# Designing a nanobody against a Bacillota zinc-binding protein

The target was a zinc-binding protein from Bacillota, possibly a single domain of it.

Target sequence: MSNCDCGCSSAPVLFFSCSGGSNVGQIANDVCRQLTMDGQGKLFCLAGVGGKIGSFVEKAKDGSKVIVIDGCNLHCARKILENADIPINTHIVLTDLGVAKNNNLINEQTVIHENKVKILQIIMENNK

Starting nanobody, numbered sequentially like the target: QVQLVESGGGLVQPGGSLRLSCAASRSILSRLVSGWYRQAPGKERESVASHLANGMILYADSVKGRFTISRDNAKNTVYLQMNSLKPEDTAVYYCTTFNVRRRKTSWGQGTQVTVSS

Here is the predicted structure of the unmutated complex.
């Protein structure tokens, strides 16, 4: 009579975010930080992957579910992971969700919250 | 595209309560993010409460503990119970749905909530 709750996961979830010099990059990072604090996965070091630090690259390849959130269509975070041959399970681009890109680096919580909701729903749809 | 119709807005004293309702034209709320946005005069719209398809609920910090979102899929209706209302809650409240696959948000026409003595 063992009954595993639906929260059982066989693979860790890793988040990688753009954190560049635009609102959308900062929103991506802010959302990933909040999802980490909510227990939805772990924000991992994109710079460590970009610098090809072996322990980061190995952890990202070792059966983890990799979720990449870019701010815009330059796909900086995605390209860093691809350059390290890391498979990507879900890729989300904030401008594809309708967020207008600008140079304001400090985003209001309302904007972060709105995008967190959309990102979470996309992640859950892909995990079916 | 789903049509959304809000009701339940009005004038209420600080500390009071209101219940907003949002009727959806189609029986698809179980597959969509349902939620409430508000827009106060001179401010941008902000997400207030969201009900994800899997039942997870997210609130803006400004309303946690005071507002409760719920969904009745059989009636195609989303509710927002607003308690302990404050003057800063004064806004037009919009019911919304977000279709993940189409990346589209649908909006209702809005219902006015005014909190003043």
């Amino acid at each position: 009579m063992s009954n595993c709750d639906c929260g059982c996961s066989s693979a860790p979830v890793l988040f990688f975010s753009c954190s560049g010099g635009s609102n959308v990059g900062q929103i991506a990072n802010d959302v990933c930080r909040q999802l980490t604090m909510d227990g939805q996965g772990k924000l991992f070091c994109l710079a460590g992957v970009g610098g090809k630090i072996g322990s980061f690259v190995e952890k990202a390849k070792d059966g983890s579910k990799v979720i990449v959130i870019d701010g815009c269509n330059l796909h900086c975070a995605r390209k860093i992971l691809e350059n390290a041959d890391i498979p990507i399970n879900t890729h989300i681009v904030l401008t594809d969700l309708g967020v207008a890109k600008n140079n304001n680096l400090i985003n209001e919580q309302t904007v972060i919250h709105e995008n967190k909701v959309k990102i979470l729903q996309i992640i859950m749809e892909n995990n079916k | 595209q789903v049509q959304l119709v809000e009701s339940g807005g009005g004038l209420v004293q600080p500390g009071g309560s209101l219940r907003l309702s949002c009727a959806a034209s189609r029986s698809i709320l179980s597959r969509l993010v349902s939620g409430w946005y508000r827009q106060a005069p001179g401010k941008e719209r902000e997400s207030v409460a969201s009900h994800l398809a899997n039942g997870m609920i997210l609130y803006a910090d400004s309303v946690k503990g005071r507002f409760t979102i719920s969904r009745d899929n059989a009636k195609n209706t989303v509710y927002l119970q607003m308690n302990s209302l404050k003057p800063e809650d004064t806004a037009v409240y919009y019911c919304t749905t977000f279709n993940v696959r189409r990346r589209k948000t649908s909006w209702g026409q809005g219902t006015q909530v005014t909190v003043s003595s």

All structures and binding outcomes here were computed, not measured.

## 1. Trial with S50I

Compared with the starting nanobody, S50I was predicted to bind far more weakly. S50, in the binder's CDR2, had rested against V117 on a target helix. Isoleucine might seem a natural partner for valine, but the variant could not be placed reliably on the target. Branching so close to the backbone may have been an awkward fit.

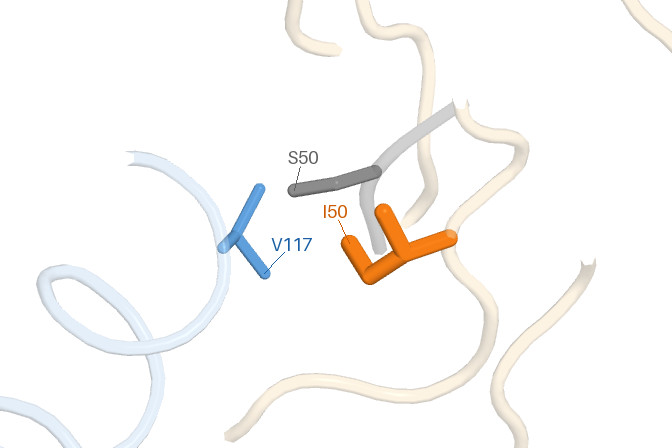
S50I beside target V117, with the old side chain in gray, the new one in orange and target residues in blue. Each close-up shows one of several predicted models, with close polar atoms joined by dashes; the text counts only contacts that most of the models share.

## 2. Trial with S50R

S50R behaved as a badly compromised binder in the prediction. The serine's contact with target V117 gave way to an uncertain binding mode. Arginine is long, flexible and charged, plausibly a poor match for the greasy valine.

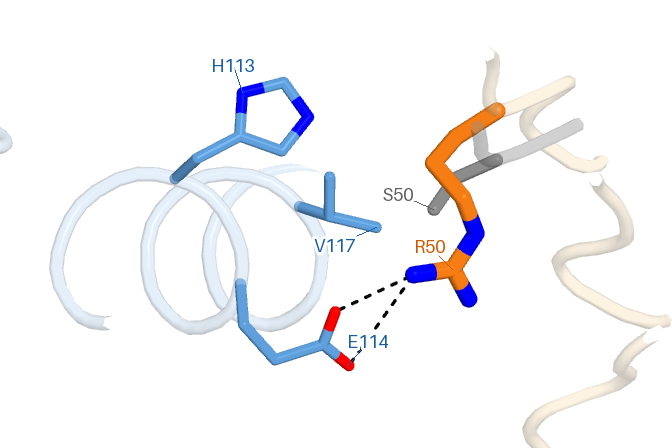
S50R with target H113, E114 and V117.

## 3. Trial with V100L

The model indicated that V100L greatly weakened the interface. V100, in the binder's CDR3, had nestled against target Q121, I122 and E125, and with leucine no dependable pose emerged. Both residues are hydrophobic, so the problem was probably leucine's extra length or different shape.

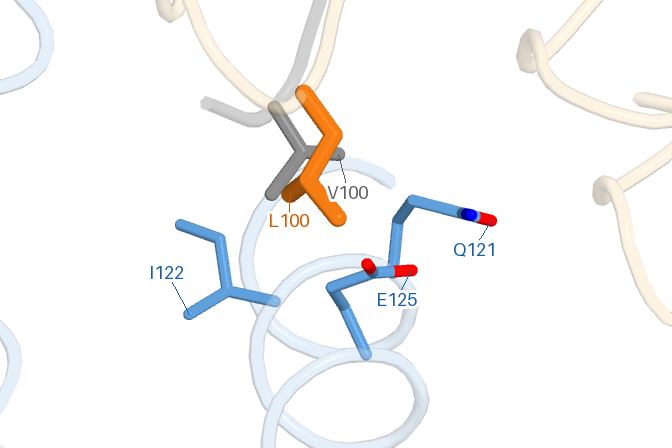
V100L with target Q121, I122 and E125.

## 4. Trial with S50T

Predicted affinity after S50T was lower. Threonine kept the hydroxyl of the serine that had touched target V117 and added just a methyl group, yet the complex became uncertain. It branches at the same carbon as isoleucine, which suggested a shared problem of shape.

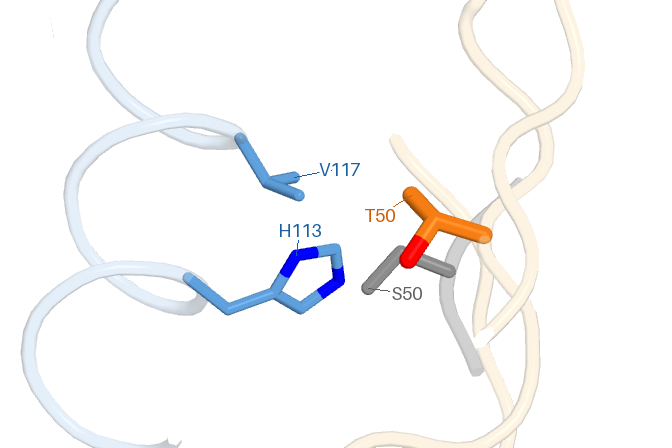
S50T near target H113 and V117.

## 5. Trial with L52W

With L52W, modelled binding was worse. The binder's CDR2 leucine had lain against target L120 and M124, hydrophobic residues one helical turn apart. Tryptophan left the pose unresolved, perhaps because its rigid double ring could not follow that surface as leucine did.

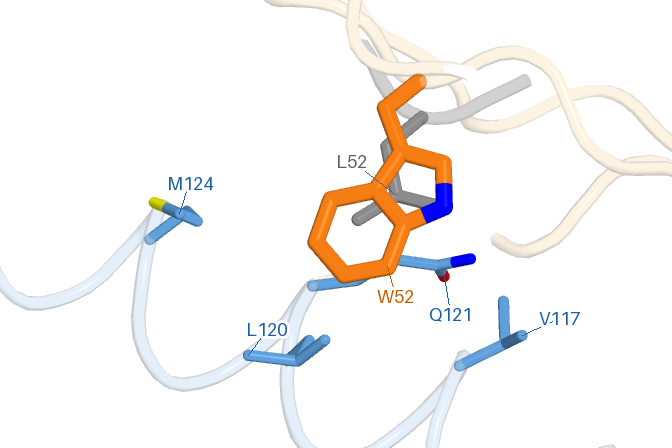
L52W with target V117, L120, Q121 and M124.

## 6. Trial with R101Y+T105F

R101Y+T105F looked like a much weaker binder in the model. Neither CDR3 residue had contributed much directly: R101 had no consistent partner, and T105 only grazed target K118. With aromatic rings at both sites, no trustworthy pose was found. The old contacts did not explain the loss, and neither mutation could be blamed alone.

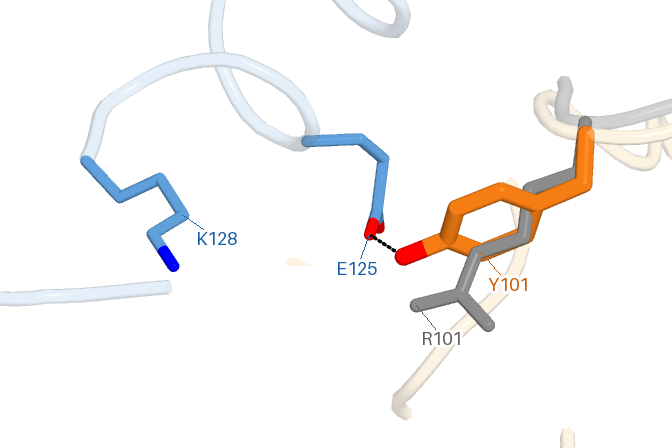
R101Y, one of the two mutations, near target E125 and K128.

## 7. Trial with L58I+T105N

Set against the current lead, still the starting nanobody, L58I+T105N came out about equal in predicted binding. In CDR2, L58 had touched target V117, while I58 reached H113, V117 and L120. N105 lost the threonine's faint contact with target K118.

Elsewhere, binder V100 traded target E125 for K118, and binder R101 met target I122 and hydrogen-bonded to N126. The broader contacts brought no clear benefit, and the pair was not kept.

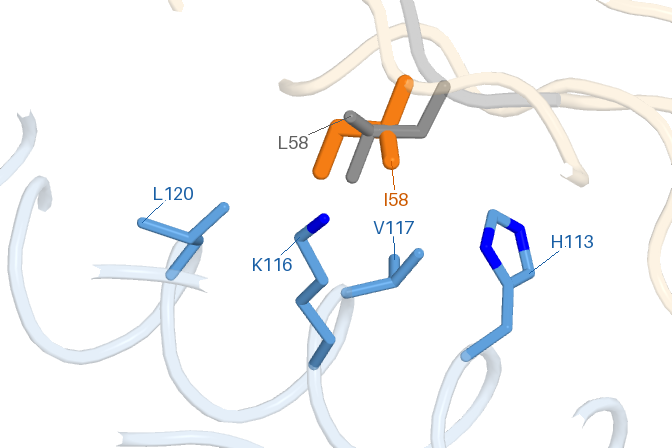
L58I, one of the two mutations, with target H113, K116, V117 and L120.

## 8. Trial with L52Q

L52Q was computed to be a severely impaired binder, with no convincing placement on the target. Glutamine is close to leucine in size but offers a polar amide to target L120 and M124. Together with L52W, this suggested that the site needed both hydrophobicity and a leucine-like shape.

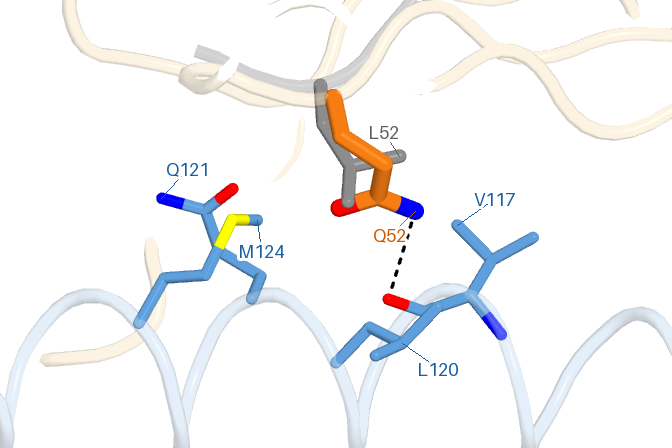
L52Q with target V117, L120, Q121 and M124.

## 9. Trial with Y59V

According to the model, Y59V left the interface about as strong as before. The binder's CDR2 tyrosine had only brushed target H113, and valine did the same, so the ring apparently added little to binding. The mutation was not carried forward.

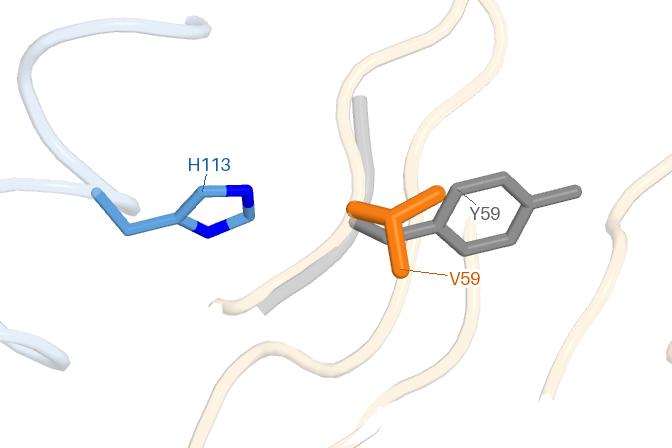
Y59V near target H113.

## 10. Trial with L58P+R101F

Expected affinity after L58P+R101F fell steeply. Binder L58 had leaned on target V117, whereas R101 had no lasting contact, and the variant's pose was unreliable. Proline lacks a backbone NH and may have distorted CDR2. However, this was also the second poor variant with a ring replacing R101, so either mutation could have been responsible.

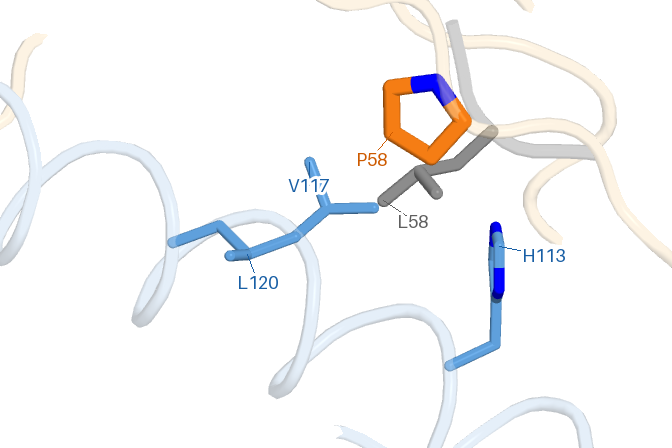
L58P, one of the two mutations, with target H113, V117 and L120.

## 11. Trial with S50Y+A53I

With S50Y+A53I, predicted binding was better. Where binder S50 had touched only target V117, tyrosine spread across H113, E114 and V117. Also in CDR2, I53 kept the alanine's backbone hydrogen bond to target Q121 and added packing against it.

Binder S47 gained a backbone hydrogen bond to target T110, L52 reached target V117, and R103 hydrogen-bonded to the backbone of target D96. Binder E46 lost touch with T110, and V100 with E125.

Position 50 evidently had room for a large residue, and a flat ring may have fitted the helix in a way that isoleucine, threonine and arginine could not. Neither mutation was tested alone, so the credit belonged to the pair, which became the current lead.

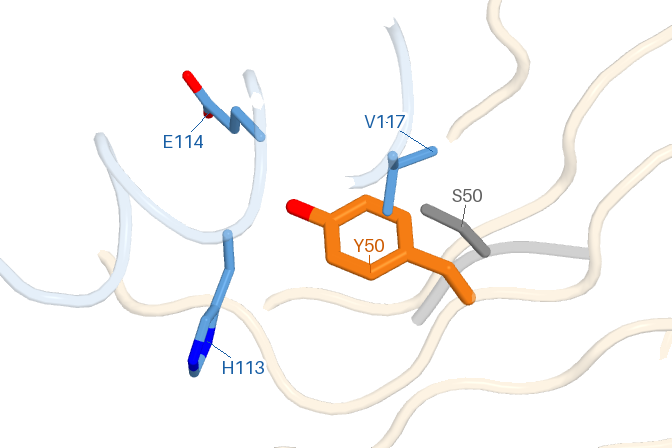
S50Y, one of the two mutations, with target H113, E114 and V117.

## 12. Trial with I57T

Added to the current lead, I57T appeared to give a stronger binder in the model. Neither side chain at this CDR2 position held a steady contact with the target, and neighbouring binder M56 lost its contact with target L120. The contacts did not account for the gain. I57T joined the current lead.

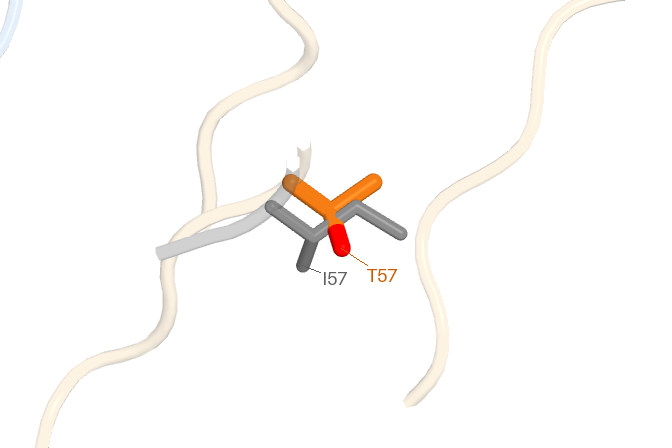
I57T, with no target residue close enough to be drawn.

## 13. Trial with L58E

Next to the current lead, L58E fell behind in predicted binding. The binder's leucine had by now been covering target V117 and L120. Glutamate instead hydrogen-bonded to target H113, and the nanobody shifted.

Binder L52 lost V117 and L120, and S47 lost its bond to T110, although binder F98 gained target L97 and I122, and V100 regained E125. The new interactions apparently could not repay the hydrophobic packing lost by CDR2, and L58 stayed.

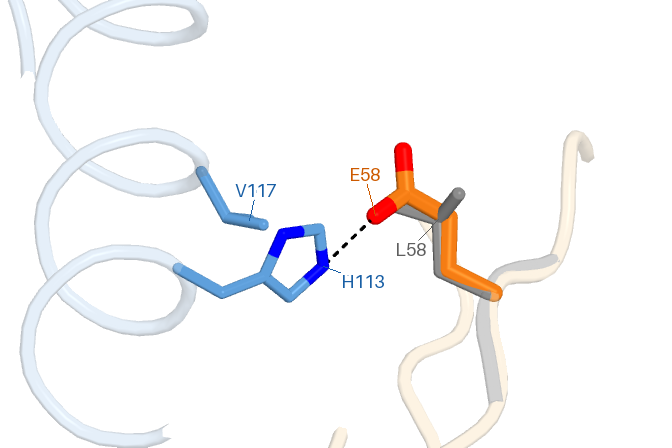
L58E near target H113 and V117, with the old binder laid onto the new pose.

## 14. Trial with F98W

F98W behaved as an improved binder in the prediction. The binder's CDR3 phenylalanine had touched target V117 and K118, while tryptophan lay against K118, Q121 and I122. Its broader ring probably covered more nonpolar surface, including the carbon stems of the lysine and glutamine.

Binder L58 exchanged target L120 for H113, and V100 exchanged K118 for E125. The gain came even though binder R101 lost a salt bridge to E125. F98W was added to the current lead.

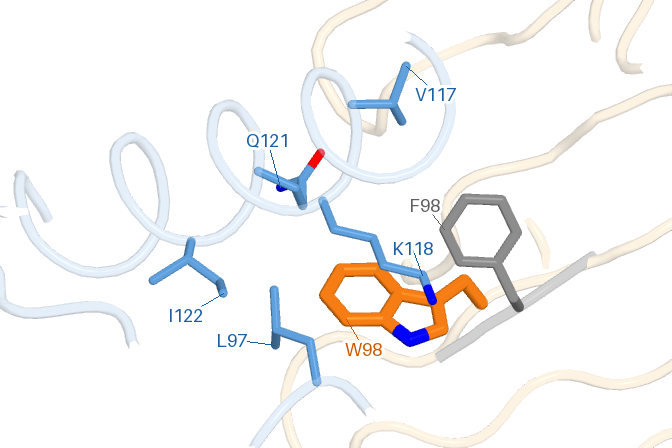
F98W with target L97, V117, K118, Q121 and I122.

## 15. Trial with W98D

The model had W98D weakening the interface sharply. Tryptophan had spanned target K118, Q121 and I122, but aspartate only skimmed K118. Binder L58 lost target H113 and K116, and V100 lost E125. New packing by binder V33 on V117, Y37 on E114 and L58 on L120 did not compensate. A negative charge near a lysine was seemingly no substitute for a broad aromatic surface, and W98 was retained.

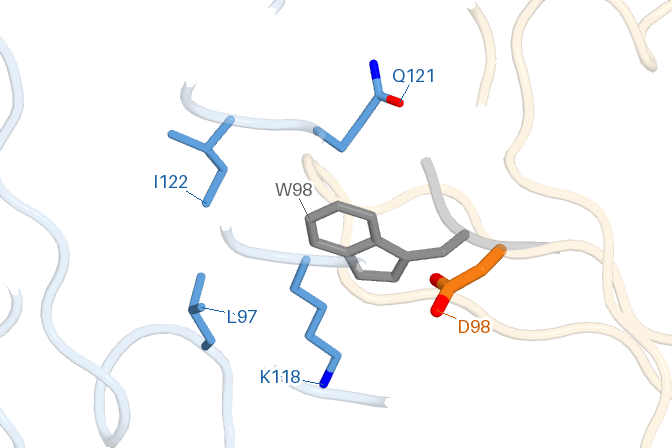
W98D with target L97, K118, Q121 and I122.

## The final design

The best design carried S50Y+A53I+I57T+F98W. It was predicted to bind far better than the starting nanobody, with a confidently modelled interface.

Final sequence: QVQLVESGGGLVQPGGSLRLSCAASRSILSRLVSGWYRQAPGKERESVAYHLINGMTLYADSVKGRFTISRDNAKNTVYLQMNSLKPEDTAVYYCTTWNVRRRKTSWGQGTQVTVSS

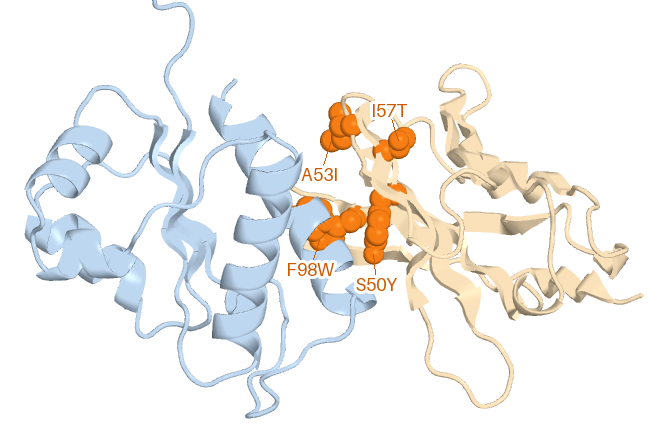
The whole final complex, with the target in pale blue, the binder in pale orange and side chains that differ from the start as orange spheres.

## What this target wants from a binder

The predictions favored well-fitted packing along the target helix from T110 to E125. In the binder's CDR2, that meant Y50 across H113, E114 and V117, introduced together with I53 against Q121. They also favored leucine at 52 over V117, L120 and M124, and leucine or possibly isoleucine at 58 near V117. T57 helped for reasons the contacts did not reveal.

In CDR3, the predictions favored a large aromatic at 98, with tryptophan covering target K118, Q121 and I122, and a compact valine at 100. Hydrogen bonds ran from binder Y37 to target E114, with backbone bonds from S47 to T110 and I53 to Q121. Binder V33 added packing on Q121, N54 and M56 on M124, and R103 on L97.

The predictions argued against isoleucine, threonine or arginine at binder position 50, tryptophan or glutamine at 52, acidic residues at 58 or 98, and leucine at 100. Proline at 58 and aromatics at 101 or 105 were also suspect, though they were tested only in pairs.